Client: The target is an N-acetyltransferase from Staphylococcaceae: MSTLAIKYKDEFLGVVTAYWEDKKSRWIECGIVIYKSNEWEKGLGYRIFKEWIYYLFQETNANRIGISTWSGNIRMVKVAKKVGMIEEGRIRQGRFVRGSFYDAIRMGILREEWNNL

The starting minibinder is: NPPTEEQLQEFFRQFAARGLTTKSSFKNKRLKLQLIRNGKVVGTADYDDKKKTGLLDFAAEVDDDELRLFFEFFLFMWRWIHS

The predicted pose of the binder on its target:
């Protein structure tokens, strides 16, 4: 399962995604986008993302689940840290968003780390 | 670990505690779920196993805990049809 969209009150709440960055290396890249900020503040984004990661580790042989985000997406960075991901890379000014430069950020969690949470 | 009947019954108990029931079908590579309260569909899941894509759709009366529970149930049912 690679994409799951969620609607709430006739509006898109968010989307979860996953794909093999490199299947031979047992490396999945995943993502979550939540369009409504008030739902993030209720902790729903964290709970959904945690369940998504659990599903991915449960149903695949992935050793690593990673995300790509950016320094302006503070909520995503916080949620990723809360599920146990660590920052593994930062590409300075790798994103240009609405007229400003931001860093591209790489985060991830290993299966062993997930199993010890 | 494959999904178990006891796990399925636990989902049903949790839904029942909130006055919710579910209906499900898996046909032609489509997994469809309904979340029902007082005879009304208040949530749905529609997953296309050929495209590997799905949509969960919730009415306004569904609270965050119910949304999360149905999301977990959908992932469990996905495992069920692939077990």
């Amino acid at each position: 399962m690679s994409t799951l969209a969620i609607k709430y009150k006739d509006e898109f709440l968010g989307v979860v995604t996953a794909y093999w960055e490199d299947k031979k290396s047992r490396w999945i890249e995943c993502g979550i986008v939540i369009y409504k900020s008030n739902e993030w503040e209720k902790g729903l984004g964290y709970r959904i993302f945690k369940e998504w990661i659990y599903y991915l580790f449960q149903e695949t042989n992935a050793n690593r689940i990673g995300i790509s985000t950016w320094s302006g997406n503070i909520r995503m960075v916080k949620v990723a840290k809360k599920v146990g991901m660590i920052e593994e890379g930062r590409i300075r000014q790798g994103r240009f968003v609405r007229g400003s430069f931001y860093d591209a950020i790489r985060m991830g969690i290993l299966r062993e780390e997930w199993n010890n949470l | 670990n494959p999904p178990t009947e006891e796990q399925l019954q636990e989902f049903f108990r949790q839904f029942a505690a909130r006055g919710l029931t579910t209906k499900s079908s898996f046909k032609n590579k489509r997994l469809k779920l309904q979340l029902i309260r007082n005879g009304k569909v208040v949530g749905t899941a529609d997953y296309d196993d050929k495209k590997k894509t799905g949509l969960l759709d919730f009415a306004a009366e569904v609270d965050d805990d119910e949304l999360r529970l149905f999301f977990e149930f959908f992932l469990f049912m996905w495992r069920w049809i692939h077990s």

Consultant: All structures and outcomes here are computed predictions, with no experiments behind them.

Client: Binder Leu56 and Phe58 pair with the target's strand and touch its Leu4 and Ile6, respectively. Any binding penalty from leucine 56 to glycine plus phenylalanine 58 to leucine?

Consultant: Yes, a large predicted penalty, so the start remains the running best. No reliable binding arrangement emerges. Lost hydrophobic bulk and a floppier strand are plausible causes, but neither edit is isolated.

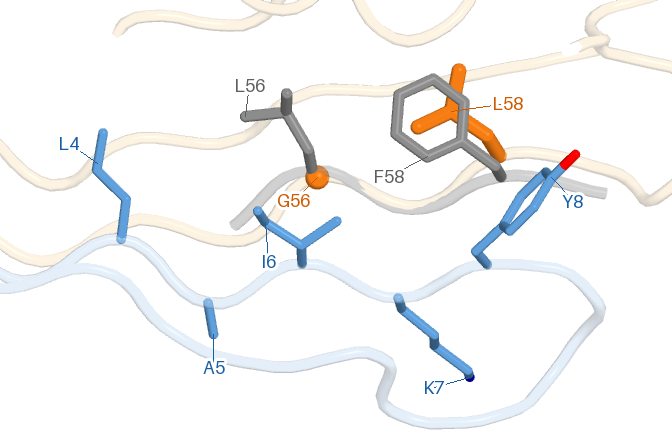
Leucine 56 to glycine and phenylalanine 58 to leucine (old gray, new orange), with target Leu4 through Tyr8 (blue). Only one of the repeated predictions is pictured each time, with dashes for its possible hydrogen bonds; the discussion ignores those that don't recur across predictions.

Client: Trp78, on the binder's helix, touches target Met1, Tyr55 and Glu59. Does tryptophan 78 to isoleucine help, hurt or do neither?

Consultant: It helps greatly in the predictions and becomes the running best. Ile78 touches only target Tyr55, which binder Arg79 now also reaches, losing its salt bridge to target Glu59. The smaller side chain may let the helix settle better.

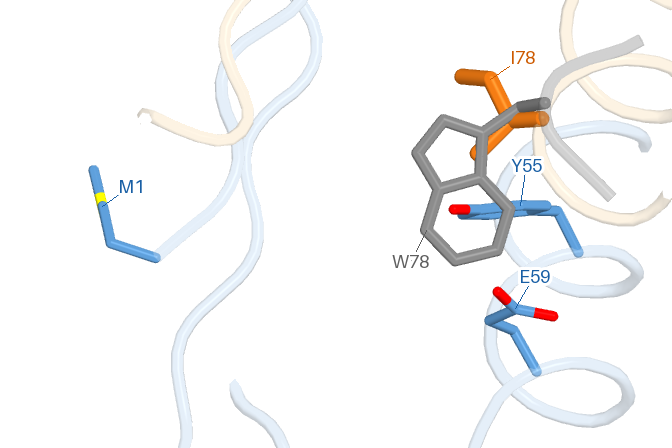
Tryptophan 78 to isoleucine, with target Met1, Tyr55 and Glu59.

Client: Binder strand residue Lys52 touches target Ser2 and pairs with Thr3. Evaluate lysine 52 to arginine: better, worse or equivalent?

Consultant: Equivalent, as modelled, so lysine stays. Arginine keeps the charge and both contacts, which probably explains the tie.

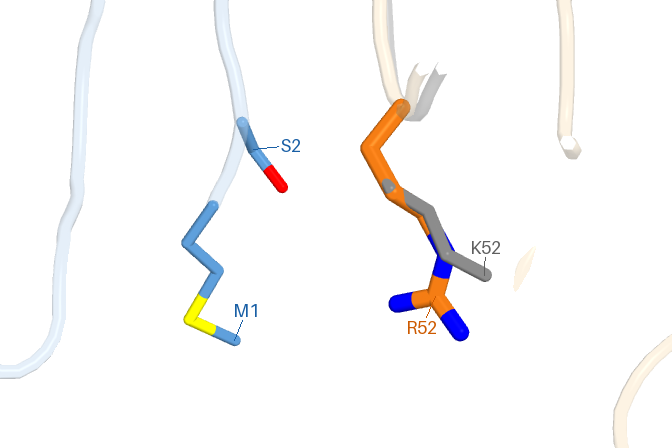
Lysine 52 to arginine, with target Met1 and Ser2.

Client: Binder loop residue Ala59 grazes target Tyr8, and helix residue Glu72 lies against target Glu51. Any penalty from alanine 59 to valine plus glutamate 72 to serine?

Consultant: None; it's a predicted bonus, and both carry forward. Val59 only brushes target Lys9, while Ser72 hydrogen-bonds to Glu51. Relieving repulsion between acids seems likely to help, though the credit cannot be divided.

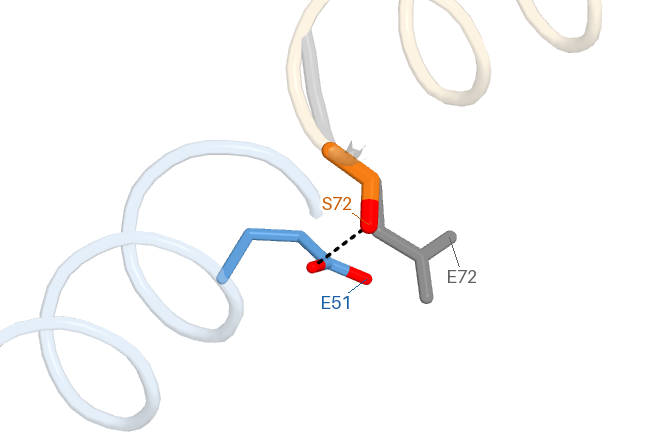
Glutamate 72 to serine, with target Glu51.

Client: On the binder's helix, Asp64 sits near target Glu39, and His82 hydrogen-bonds to target Glu59. How do you rate aspartate 64 to glutamate plus histidine 82 to lysine?

Consultant: Neutral by prediction; neither is kept. Glu64 touches target Trp40 and hydrogen-bonds to Glu41's backbone, near that residue's negative charge. Lys82 forms a salt bridge with Glu59. Losses elsewhere, including a bridge to target Lys9, may cancel any gain.

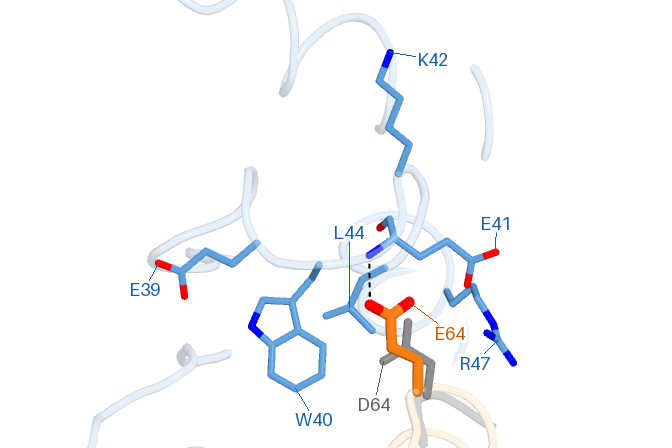
Aspartate 64 to glutamate, with target residues including Glu39, Trp40 and Glu41.

Client: Binder strand residue Leu55 rests on target Ala5 and Lys7, and binder Ser72 bonds to target Glu51. Evaluate leucine 55 to aspartate plus serine 72 to glutamate.

Consultant: A worse predicted binder, so both are dropped. Asp55 scarcely reaches Ala5, Glu72 puts an acid beside Glu51 again, and binder Arg68 loses its salt bridge there. Lost packing, repulsion or both could be responsible.

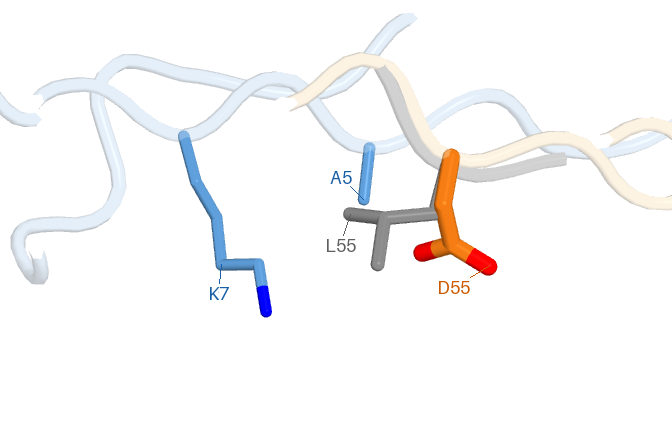
Leucine 55 to aspartate, with target Ala5 and Lys7.

Client: Binder Phe58 touches target Tyr8, while the helix's Arg79 touches target Tyr55 and hydrogen-bonds to Gln58. Any penalty from phenylalanine 58 to glutamine plus arginine 79 to tryptophan?

Consultant: Yes, a computed penalty; the running best stands. The new glutamine retains strand pairing and the Tyr8 contact. Trp79 lies against target Tyr55, Gln58 and Glu59 without the hydrogen bond. Losing that bond or the phenyl ring may be the cost.

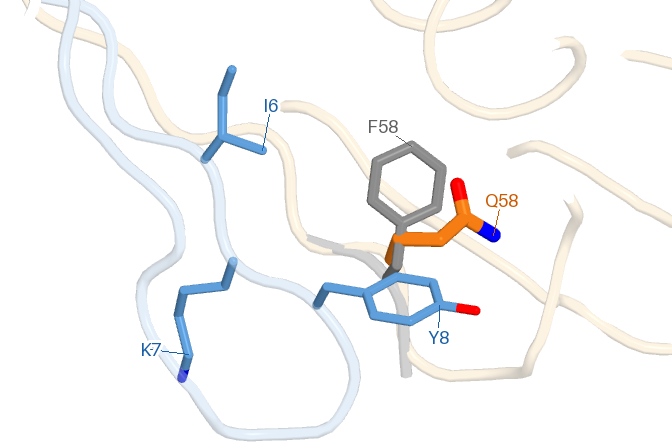
Phenylalanine 58 to glutamine, with target Ile6, Lys7 and Tyr8.

Client: Binder Gly54 makes backbone hydrogen bonds with target Thr3 and Ala5. Does glycine 54 to isoleucine help, hurt or do neither?

Consultant: It hurts badly in the predictions, so glycine stays. The candidate has no dependable docked position, perhaps because the paired strands leave no room for a branched side chain here.

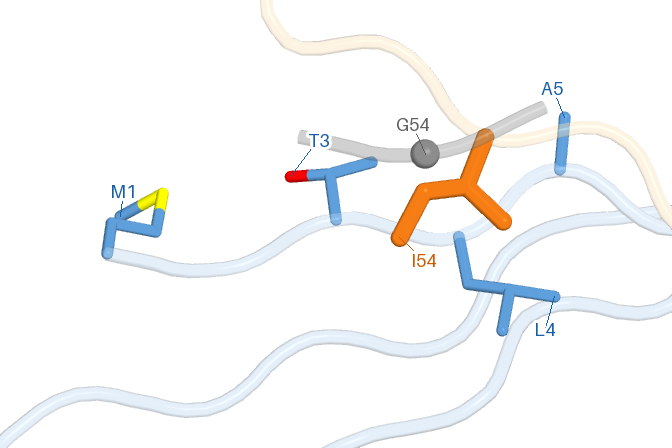
Glycine 54 to isoleucine, with target Met1, Thr3, Leu4 and Ala5.

Client: Leu75, on the binder's helix, nestles against target Trp52 and Tyr55. Evaluate leucine 75 to tyrosine.

Consultant: A far worse binder, as modelled, and not kept. Tyr75 retains Tyr55 and hydrogen-bonds to target Glu59, but leaves Trp52, and the binder shifts. The long polar ring probably cannot fit where leucine does.

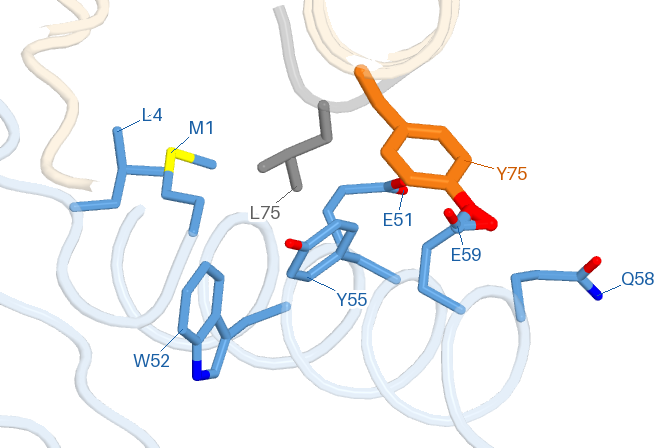
Leucine 75 to tyrosine, with target residues including Trp52, Tyr55 and Glu59.

Client: At that same contact with target Trp52 and Tyr55, any penalty from leucine 75 to isoleucine?

Consultant: Yes, a large predicted one, so leucine stays. Ile75 touches only Tyr55, which binder Ile78 and Arg79 no longer reach. Both replacements lose Trp52, suggesting that shape matters here beyond hydrophobicity.

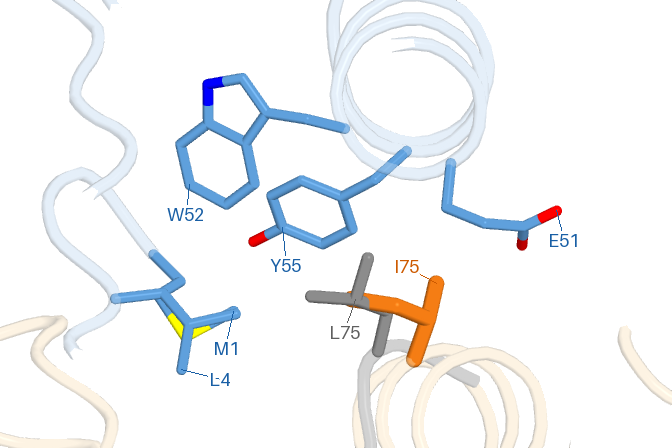
Leucine 75 to isoleucine, with target residues including Glu51, Trp52 and Tyr55.

Client: Binder loop residue Glu61 forms a salt bridge with target Lys9. Rate glutamate 61 to leucine.

Consultant: It hurts predicted binding and is dropped. Leu61 loses the bridge and only skims target Tyr8. Leucine itself may suit this loop poorly, since it finds little to pack against.

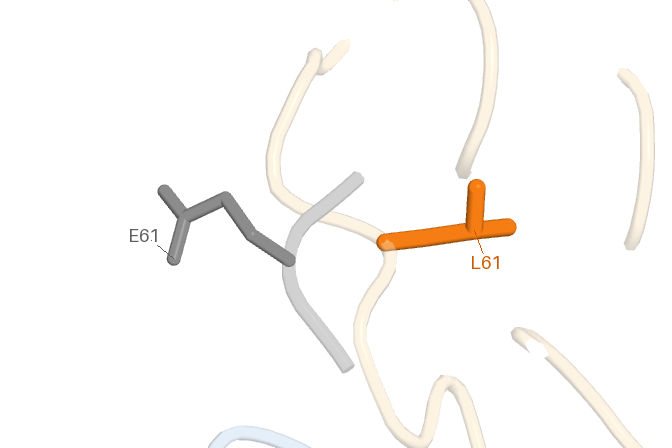
Glutamate 61 to leucine, with the old binder overlaid on the new pose and no target residue close enough to draw.

Client: Neighboring binder Ala60 brushes target Tyr8 and Lys9. Is alanine 60 to tyrosine better, worse or equivalent?

Consultant: Equivalent by prediction, so alanine stays. Tyr60 hardly reaches Lys9, so the ring apparently adds little useful contact.

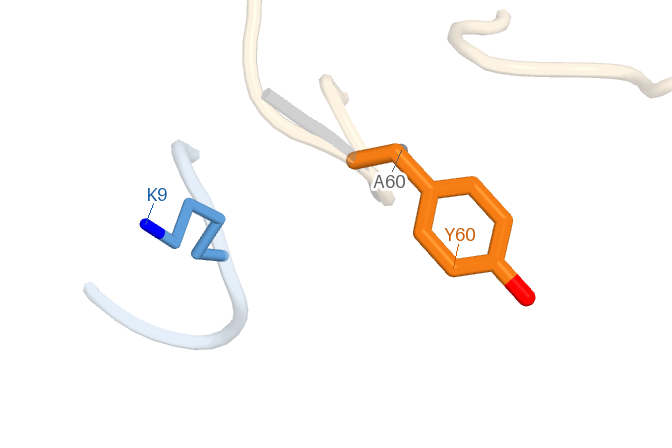
Alanine 60 to tyrosine, with target Lys9.

Client: Back at the bridge to target Lys9, any penalty from glutamate 61 to methionine?

Consultant: None predicted, and no bonus either; glutamate stays. Met61 merely grazes target Tyr8 and Lys9. The bridge goes here too, so its loss alone cannot explain leucine's result.

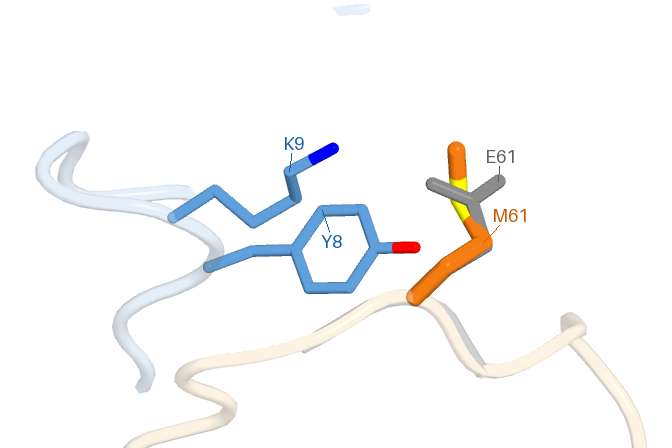
Glutamate 61 to methionine, with target Tyr8 and Lys9.

Client: In the running best, Lys52 now touches target Met1 and hydrogen-bonds to Ser2 and Thr3. Rate lysine 52 to arginine in this setting.

Consultant: Neutral again, as computed, and not kept. Arg52 retains only the backbone pairing with Thr3, suggesting that the other contacts contribute little.

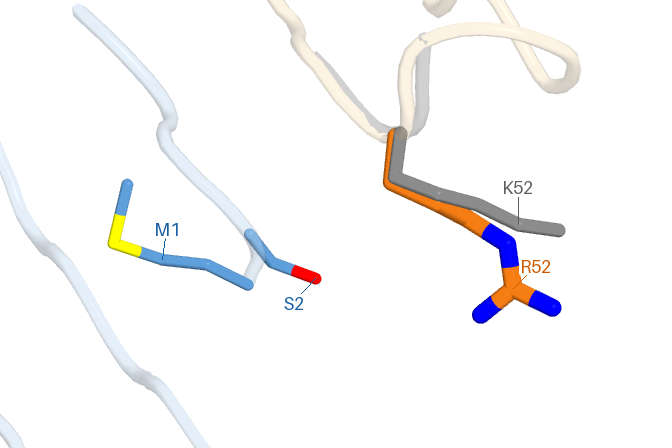
Lysine 52 to arginine, with target Met1 and Ser2.

Client: Evaluate glutamate 61 to glutamine, again replacing the partner of target Lys9.

Consultant: An equivalent predicted binder; the running best stands. Gln61 makes only glancing contact with target Tyr8 and Lys9. The bridge looks dispensable, and the contacts don't explain why only leucine fares worse.

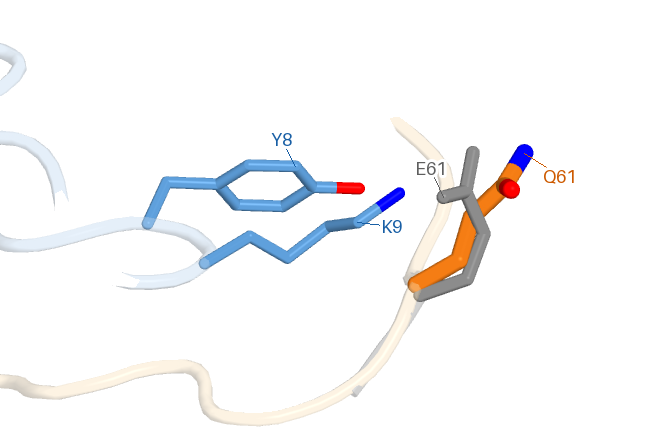
Glutamate 61 to glutamine, with target Tyr8 and Lys9.

Client: Arg68, on the binder's helix, lies against target Arg47 and bridges to Glu51. Any penalty from arginine 68 to valine?

Consultant: None; it's a predicted bonus and becomes the running best. Val68 still touches Arg47, and binder Leu75 gains contact with Glu51. Removing repulsion between the arginines probably outweighs the lost bridge.

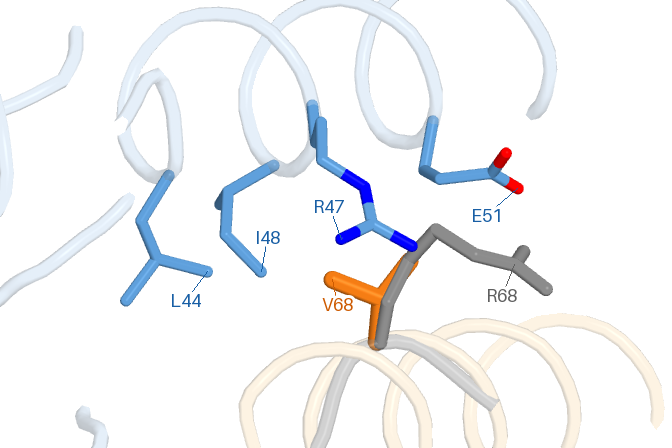
Arginine 68 to valine, with target Leu44, Arg47, Ile48 and Glu51.

Client: Binder Leu55 still rests on target Ala5 and Lys7. Does leucine 55 to histidine help, hurt or do neither?

Consultant: Neither, by prediction, so leucine stays. His55 keeps Ala5 but loses Lys7, while binder Asn1 gains hydrogen bonds to target Gln58. Packing on Ala5 may suffice, or the new bonds may compensate.

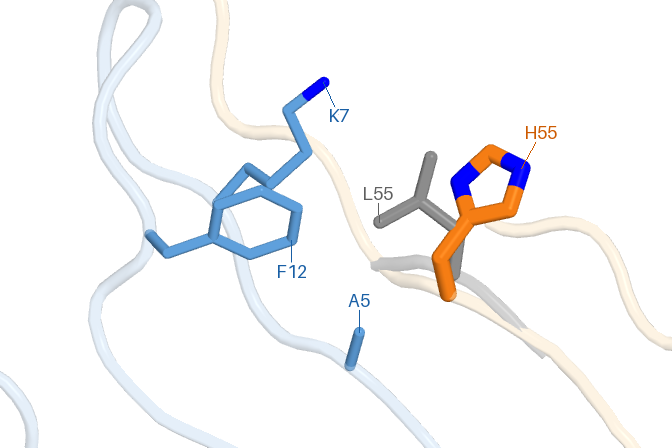
Leucine 55 to histidine, with target Ala5, Lys7 and Phe12.

Client: Which candidate ranks best overall?

Consultant: The one combining tryptophan 78 to isoleucine, alanine 59 to valine, glutamate 72 to serine and arginine 68 to valine. Its interface is confidently modelled, and it is predicted to bind far better than the start: NPPTEEQLQEFFRQFAARGLTTKSSFKNKRLKLQLIRNGKVVGTADYDDKKKTGLLDFVAEVDDDELVLFFSFFLFMIRWIHS

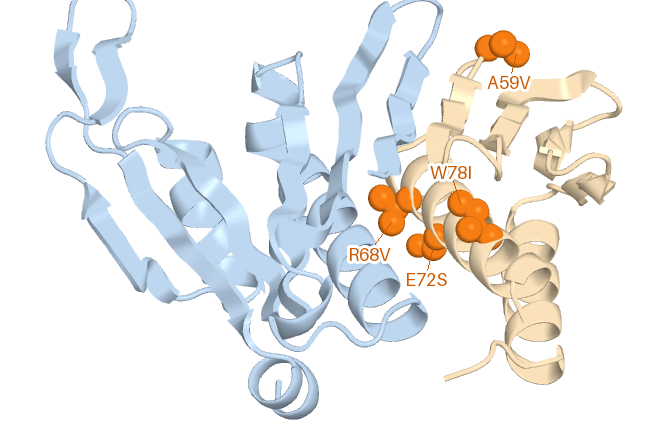
The final complex, with the target pale blue, the binder pale orange and side chains differing from the start as orange spheres.

Client: What does this target want from a binder?

Consultant: The predictions favor a strand whose positions 52, 54, 56 and 58 pair with the target's backbone from Thr3 to Lys9. They favor glycine at 54 and probably large hydrophobic side chains at 56 and 58, though those two are only edited in combinations. Position 52 accepts lysine or arginine, and 55 leucine or histidine.

On the binder's helix, Phe71 covers target Ile6, Val16 and Ile48, although no candidate varies it. The predictions favor leucine at 75 against target Trp52 and Tyr55, and isoleucine over tryptophan at 78. They also favor uncharged valine at 68 beside target Arg47 and, less certainly, serine at 72 beside target Glu51.

The binder's loop is more forgiving, accepting tyrosine at 60 and methionine or glutamine at 61. The things to avoid, by prediction, are bulk at 54, tyrosine or isoleucine at 75, leucine at 61, and probably like charges facing target Arg47 and Glu51.